Researcher: The target is a phasin domain-containing protein from Azospirillum, and the sequence may be only one domain of it. Phasins are best known for coating the storage granules of polyester that some bacteria make. These are the two sequences to start from.

Target: MNQFSPKSLETVAAQAKEQYEGLVKAGQEQTVKQFEQTATAAKEQFEKTAAQLLKSYEDLQAAGKANVEALIASSTIAAKGAEDLGREVVAYGQSALDKSITTGKALLTARTLQEVVELQNDFLKSSFDSLLAETSRLQELGTKVTNDALAPLNARVTATVETFSKPIAA
Starting binder, an 83-residue minibinder: REQLERDLRLVRRLLEGQESVPRRLREALEQAEARVRRSSSSGERPVYEAVAPAIRIAAAIVEFQNAFANAIIRARLRDLLRR

A model of the two together, with the target as the first chain:
Amino acid sequence: MNQFSPKSLETVAAQAKEQYEGLVKAGQEQTVKQFEQTATAAKEQFEKTAAQLLKSYEDLQAAGKANVEALIASSTIAAKGAEDLGREVVAYGQSALDKSITTGKALLTARTLQEVVELQNDFLKSSFDSLLAETSRLQELGTKVTNDALAPLNARVTATVETFSKPIAA
Amino acid sequence: REQLERDLRLVRRLLEGQESVPRRLREALEQAEARVRRSSSSGERPVYEAVAPAIRIAAAIVEFQNAFANAIIRARLRDLLRR
Repeated sequence: MNQFSPKSLETVAAQAKEQYEGLVKAGQEQTVKQFEQTATAAKEQFEKTAAQLLKSYEDLQAAGKANVEALIASSTIAAKGAEDLGREVVAYGQSALDKSITTGKALLTARTLQEVVELQNDFLKSSFDSLLAETSRLQELGTKVTNDALAPLNARVTATVETFSKPIAA
Repeated sequence: REQLERDLRLVRRLLEGQESVPRRLREALEQAEARVRRSSSSGERPVYEAVAPAIRIAAAIVEFQNAFANAIIRARLRDLLRR
């Protein structure tokens, strides 16, 4: 558990210096000064990142507990959302069946063939329109569930990025 | 006689709708089921898993109701032709 010792950082810094020297040797490009400025900026960013990694190790252990809690919350929201979607489909099926039974009774009591044809045509149109409305409701519900389930996870991503992106106070 | 011809034209138009609606529902079902199989997205898979059963329910009910209505139409046409 000692991978973040000062000696490990010196080893990583030495590797970064070696990569810089390799870039200068291999780079035969339009602007040598631009390569040198880019390599210098990369070295500075690497040193800041390495120092930040050491500090972030302590923060990472605290964040691990929060991440587990966010995963549990997200899973709970997703499970309830799946249940709500299933209940909506069942309610749609019951309503659609009731409409079919109502139409069937009307067909049996219709007095003319024209009435039979009109009843069945109206049923076909209504059934298709009802399905379209149901798919829209399922899409709205599923989007809400997805957003609600992702919210705890997004909060952890934001907190993790903020923790590891903070500059070291001078 | 004119009434019978009008009634037969109404039945012909109904039969056309009776073929087209179930076909469109089957096509929608195949698309929804394909999206469930291809979806690795955590956000959209539960939606398409719910949409496919709703389409399957609608298709089954429409097919049953078409068969029921056709039986009634056939009986009414027989009565009209016998008088």

What does the site look like?

Modeller: It is mostly helical and largely greasy. Target residues such as L85, V89, Y92, L107, L113, V117, F123, F128, L131 and L138 offer nonpolar surface, while S100, Q120, T135 and Q139 add polar spots. A short loop, A110 to T112, also takes part. Two binder helices are modelled against this. Helix 1 contributes L10, L14 and L25, among others; helix 2 contributes a longer run from V47 to R76. Every structure here, and every gain, loss or lack of change, is a computed estimate, not a measurement.

Researcher: The starting binder is the current lead, then. Take L10F, on helix 1.

Modeller: L10 packs against target Q114 and V117. The substitution is predicted to be severely damaging, so L10 stays. The candidate has no binding pose that can be trusted, which leaves no new contacts to read. Phenylalanine is nonpolar too, so the likely problem is its bulkier, aromatic shape.

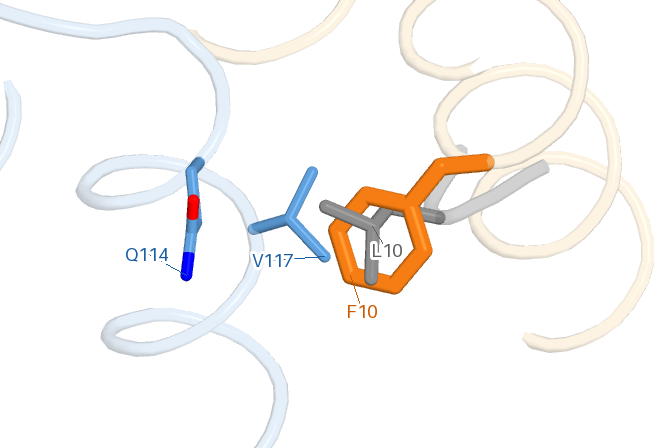
L10F on the binder, laid onto the earlier design's pose, with the old side chain in gray, the new one in orange and target residues Q114 and V117 in blue. Dashes in these pictures mark polar contacts in a single prediction; the description keeps to bonds found in a majority of the models.

Researcher: Next is a pair, Q18L/I61M. What do those residues do in the lead?

Modeller: Q18, on helix 1, only grazes target Q120 and L124. I61, on helix 2, sits against A96 and L97. Together the substitutions are predicted to be severely damaging, and the lead is unchanged. The complex is no longer placed with confidence. Both new side chains are nonpolar, so lost greasiness is not an obvious cause, and the pair cannot show which change matters.

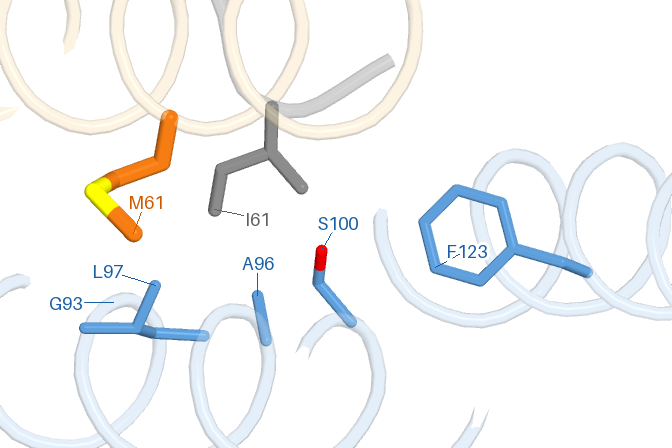
I61M from the Q18L/I61M candidate, laid onto the earlier design's pose, with target residues G93, A96, L97, S100 and F123.

Researcher: What about A69G, a smaller residue on helix 2?

Modeller: A69 packs on target Q120. This substitution is predicted to be tolerated, with no clear gain, so the lead keeps alanine. G69 lightly touches L107 and Q120. Nearby, N66 loses its hydrogen bond to Q120, while the backbone of Q65 gains one to the same residue and I61 reaches F123. These exchanges may roughly balance.

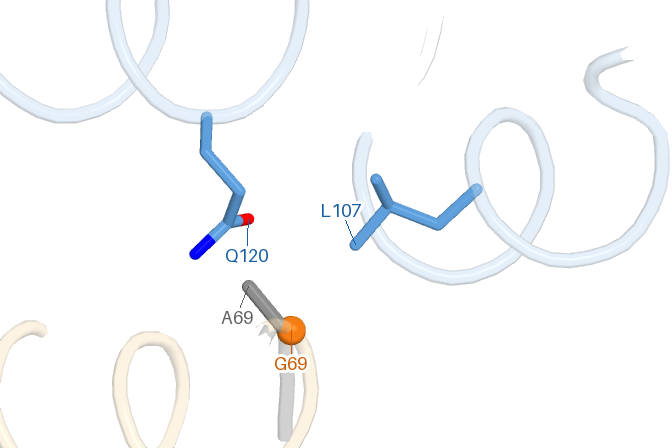
A69G, with the old binder laid onto the new pose and target residues L107 and Q120 drawn.

Researcher: And F68T, one position earlier?

Modeller: F68 packs on target G104, L107 and L108. The candidate is predicted to be damaging, and F68 is retained. T68 holds no steady contact with the target, and I61 trades L97 for F123. Threonine is smaller and more polar, so it probably cannot replace the nonpolar surface that phenylalanine gives those leucines.

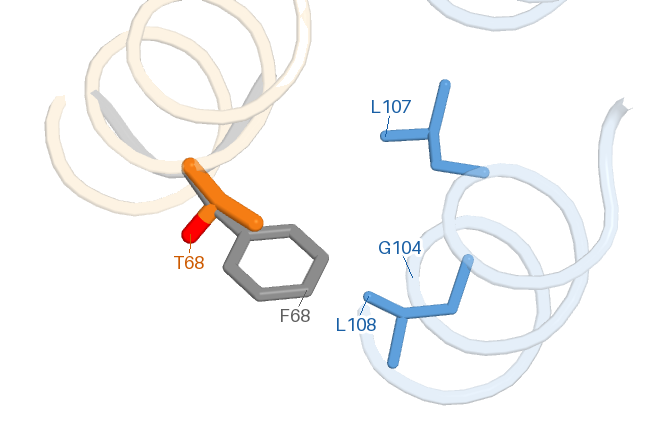
F68T beside target residues G104, L107 and L108.

Researcher: Q65 is polar in a greasy neighborhood. Does Q65L suit the site?

Modeller: Q65 does two jobs: it hydrogen-bonds to target S100 and packs on F123. Q65L is predicted to be severely damaging, and the lead does not move. No dependable pose remains. Leucine cannot make a side-chain hydrogen bond, so losing the link to S100 is a plausible reason.

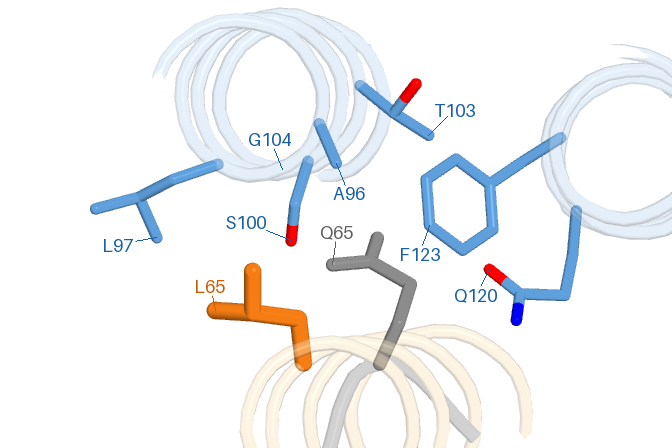
Q65L, laid onto the earlier design's pose, with target residues A96, L97, S100, T103, G104, Q120 and F123.

Researcher: Then I55V, a slight trim on helix 2.

Modeller: I55 packs on target L131. The candidate is predicted to be tolerated, about level with the lead, which keeps isoleucine. V55 still packs on L131, as expected for a side chain that is only a little smaller and equally nonpolar.

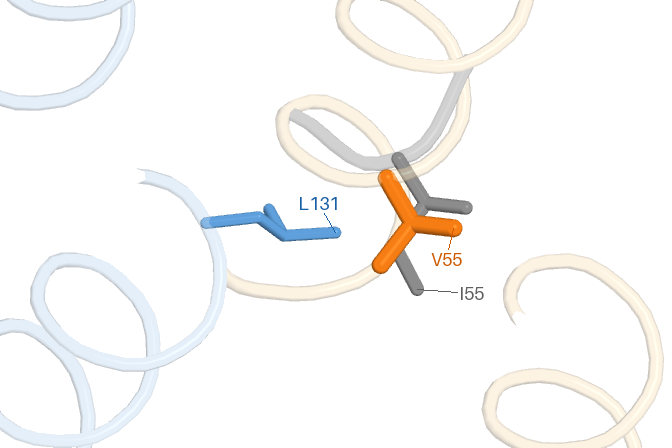
I55V beside target residue L131.

Researcher: Q18 comes up again in Q18H/R76L. What is R76 doing?

Modeller: R76, on helix 2, hydrogen-bonds to the backbone of target A110 and R111, in the loop. Q18 still has only its slight touch on Q120 and L124. The pair is predicted to be severely damaging and is not carried forward. The binding pose loses its confidence. Leucine cannot replace arginine's hydrogen bonds, which may contribute, but Q18H changes at the same time and the blame cannot be assigned.

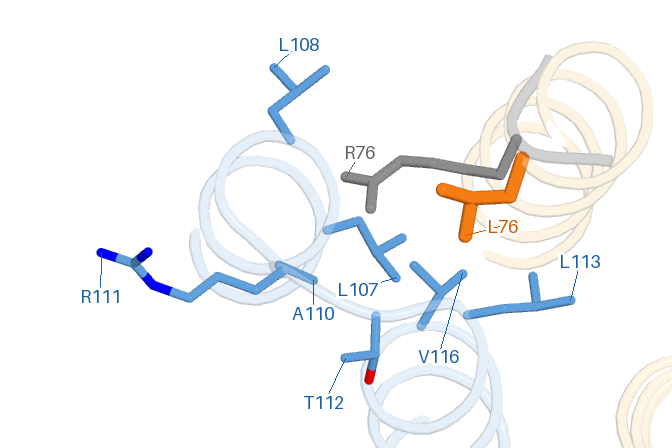
R76L from the Q18H/R76L candidate, laid onto the earlier design's pose, with target residues L107, L108, A110, R111, T112, L113 and V116.

Researcher: How about F68Q/I72S, two substitutions on helix 2?

Modeller: F68 covers target G104, L107 and L108, and I72 packs on L107 and V116. The candidate is predicted to be severely damaging, so both residues stay. It has no reliable pose. Two nonpolar side chains become polar against a greasy patch, a likely mismatch, though their separate shares are unknown.

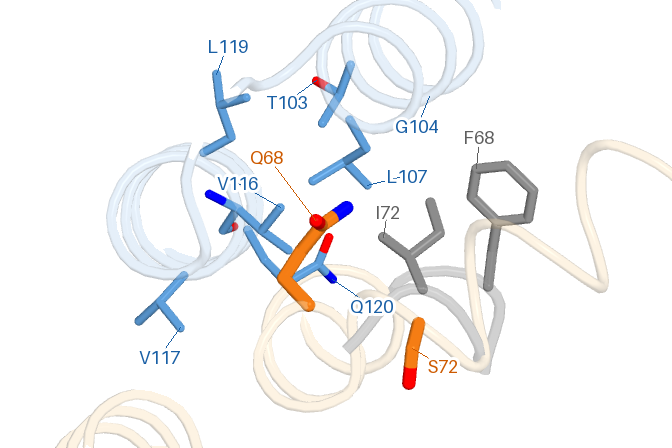
F68Q/I72S, laid onto the earlier design's pose, with target residues T103, G104, L107, V116, V117, L119 and Q120.

Researcher: D7M/V51F makes both positions larger or greasier. What do they touch first?

Modeller: D7, on helix 1, packs on target L113. V51, on helix 2, packs on T135 and L138. Together the substitutions are predicted to be severely damaging, and the lead stands. Again the model cannot settle on a pose. Phenylalanine may be too bulky at position 51, but D7M is not separated from it.

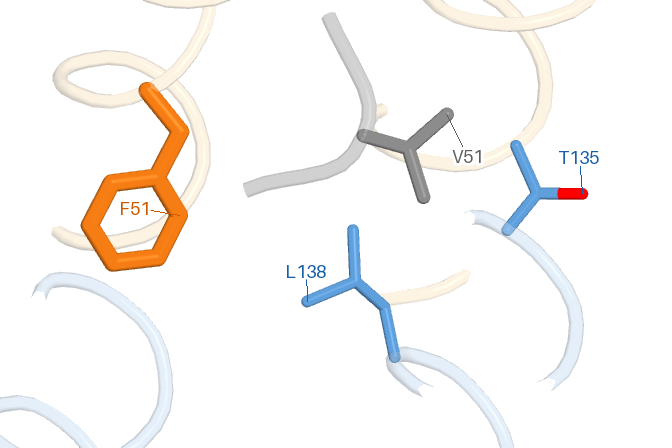
V51F from the D7M/V51F candidate, laid onto the earlier design's pose, with target residues T135 and L138.

Researcher: P46A/E49Q sits near the start of helix 2. Do those residues touch the target?

Modeller: Neither P46 nor E49 makes steady contact. The pair is predicted to be advantageous, and this candidate becomes the current lead, carrying A46 and Q49. A46 brushes target L85, while Q49 still makes no steady contact. That hardly explains the gain. Alanine suits a helix better than proline, which may help, but the two effects are not separated.

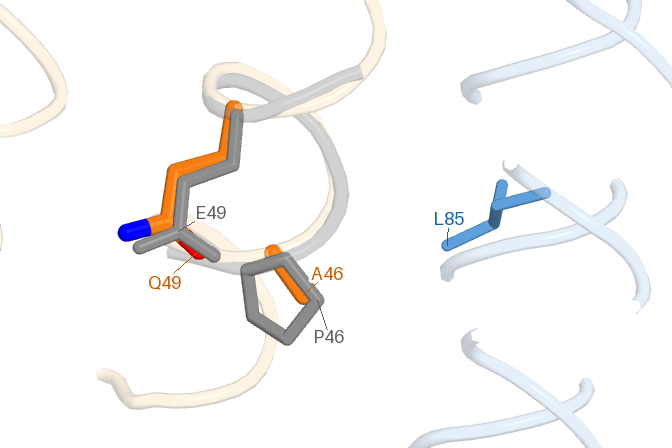
P46A/E49Q on the binder, with target residue L85.

Researcher: On that new lead, what does A58G/I72L do?

Modeller: A58 packs on target L131, and I72 on L107 and V116. The candidate is predicted to be damaging, so A58 and I72 remain. G58 only skims Y92, L72 keeps L107 but not V116, and I57 loses G93. The thinner contact fits the result, without showing which substitution is responsible.

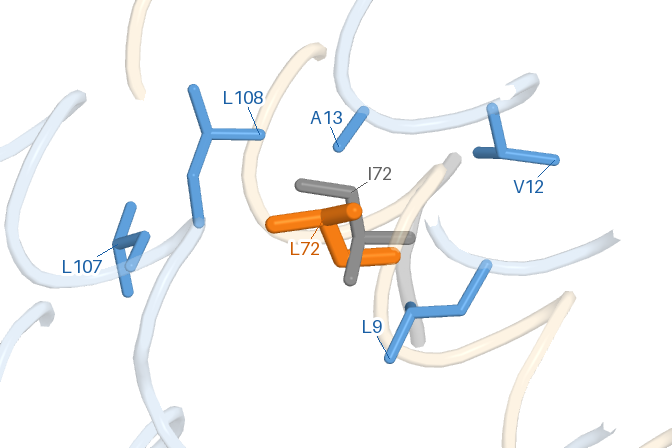
I72L from the A58G/I72L candidate, with the old binder laid onto the new pose and target residues L9, V12, A13, L107 and L108 drawn.

Researcher: I55W/Q65Y puts in two large aromatics. What are they replacing?

Modeller: I55 packs on target L131. Q65 now hydrogen-bonds to both S100 and Q120 and packs on T103 and F123. The pair is predicted to be severely damaging, and the lead is kept. Yet the new side chains make contacts: W55 holds L131 and hydrogen-bonds to T135, while Y65 packs on S100, T103, Q120 and F123 and hydrogen-bonds to Q120. The S100 hydrogen bond is gone, and elsewhere L10 loses Q114, V47 loses G142 and I57 loses G93. The added bulk may disturb the wider fit.

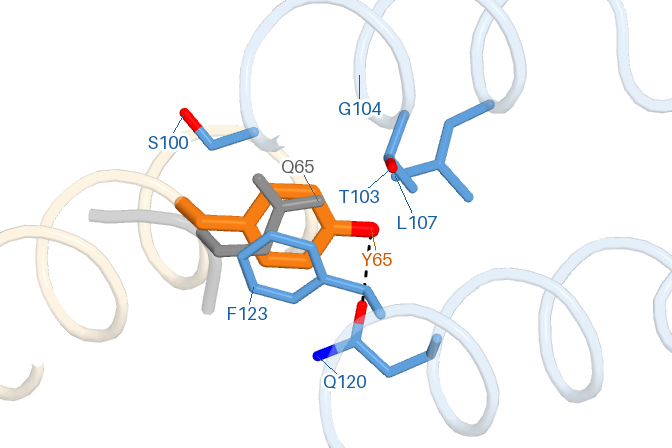
Q65Y from the I55W/Q65Y candidate, with the old binder laid onto the new pose and target residues S100, T103, G104, L107, Q120 and F123 drawn.

Researcher: Is I55L a gentler change?

Modeller: It is the same size as I55, which packs on target L131. Even so, it is predicted to be damaging, and isoleucine stays. L55 still packs on L131, so the contacts do not explain the loss. The different branching of the side chain may matter.

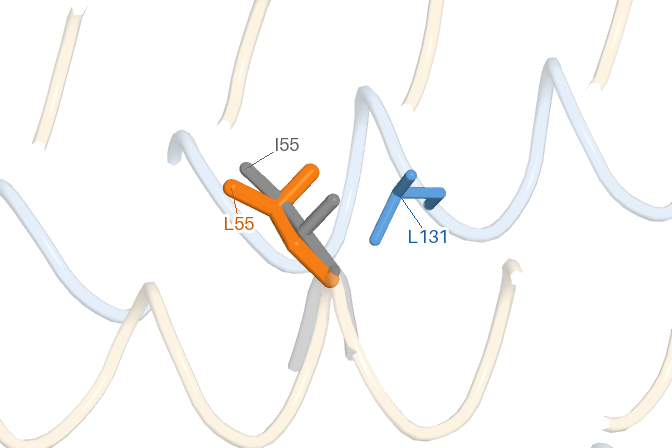
I55L, with the old binder laid onto the new pose and target residue L131 drawn.

Researcher: What about trimming two neighbors, I72A/I73V?

Modeller: I72 packs on target L107 and V116, and I73 on L113 and V116. The candidate is predicted to be severely damaging and is set aside. The whole pose shifts: A72 barely meets L107, V73 packs on L107 and V116, and A50 and V51 both lose L138. Less nonpolar bulk probably weakens this patch, though the pair does not show which trim costs more.

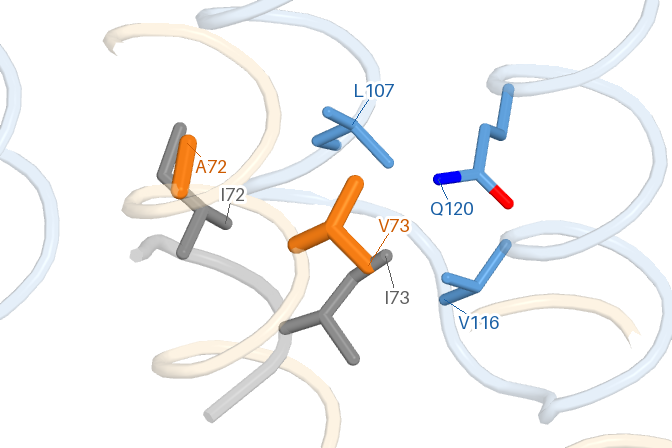
I72A/I73V, with the old binder laid onto the new pose and target residues L107, V116 and Q120 drawn.

Researcher: A54E adds a charge. What is A54 touching?

Modeller: It packs on target Y92. The substitution is predicted to be advantageous, so E54 joins A46 and Q49 in the current lead. E54 packs on L85, V89 and L138, while A50 loses L138, A58 loses L131 and I61 loses L97. Glutamate's longer side chain probably reaches more of the target than alanine's; the contacts show no partner for its charge.

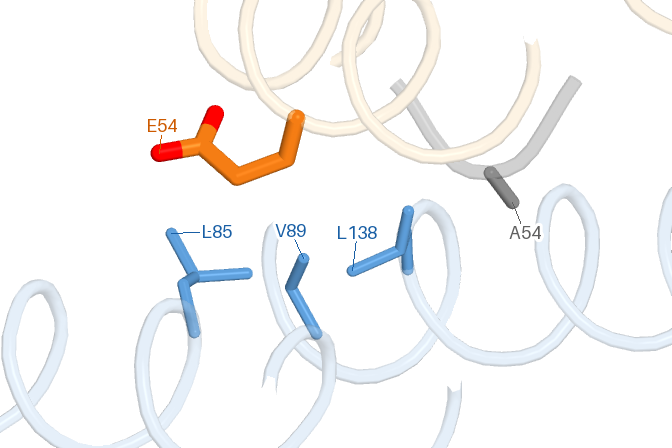
A54E, with the old binder laid onto the new pose and target residues L85, V89 and L138 drawn.

Researcher: With E54 in place, does I55V behave as it did before?

Modeller: I55 now packs on target T135 instead of L131. This time I55V is predicted to be damaging, and I55 stays. V55 also packs on T135, so the listed contacts give no reason. The surroundings of position 55 have changed, and its tolerance for valine seems to have changed with them.

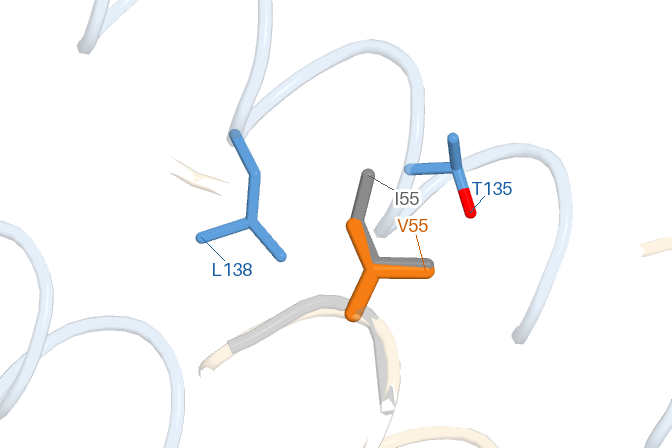
I55V next to E54, with target residues T135 and L138.

Researcher: Which design is the overall best, then?

Modeller: The lead carrying P46A/E49Q/A54E, predicted to be far better than the starting binder, with a confidently modelled interface.

Final binder: REQLERDLRLVRRLLEGQESVPRRLREALEQAEARVRRSSSSGERAVYQAVAPEIRIAAAIVEFQNAFANAIIRARLRDLLRR

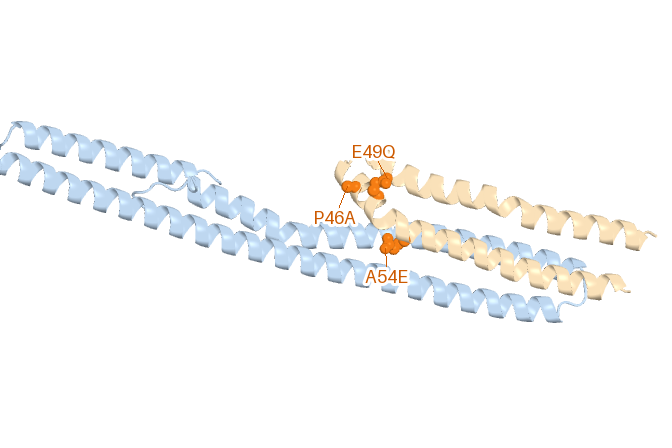
The whole final complex, with the target in pale blue, the binder in pale orange and the side chains that differ from the start as orange spheres.

Researcher: What does this target want from a binder?

Modeller: The predictions favor nonpolar side chains of the right shape along both helices. On helix 1, L10 meets L113, Q114 and V117 of the target, and phenylalanine is a poor substitute. On helix 2, F68, I72 and I73 serve the greasy region around L107. Threonine at 68 is damaging by itself; the evidence for 72 and 73 comes only from paired substitutions, but polar or smaller replacements there go with losses.

Position 65 wants glutamine, which hydrogen-bonds to S100 and the backbone of A96 while packing on F123. Leucine fails there alone, and tyrosine fails alongside I55W. Position 55 favors isoleucine: leucine is damaging, and valine is tolerated only before A54E. At 54, a longer side chain such as glutamate is favored, charge included. A46 and Q49 are favored as a pair, without proof that both are needed.

R76 is worth keeping for its hydrogen bond to the backbone of A110, although its only test also changes Q18. Above all, the predictions advise against adding bulk just to gain contacts: W55 and Y65 make plenty, and that candidate still fares far worse.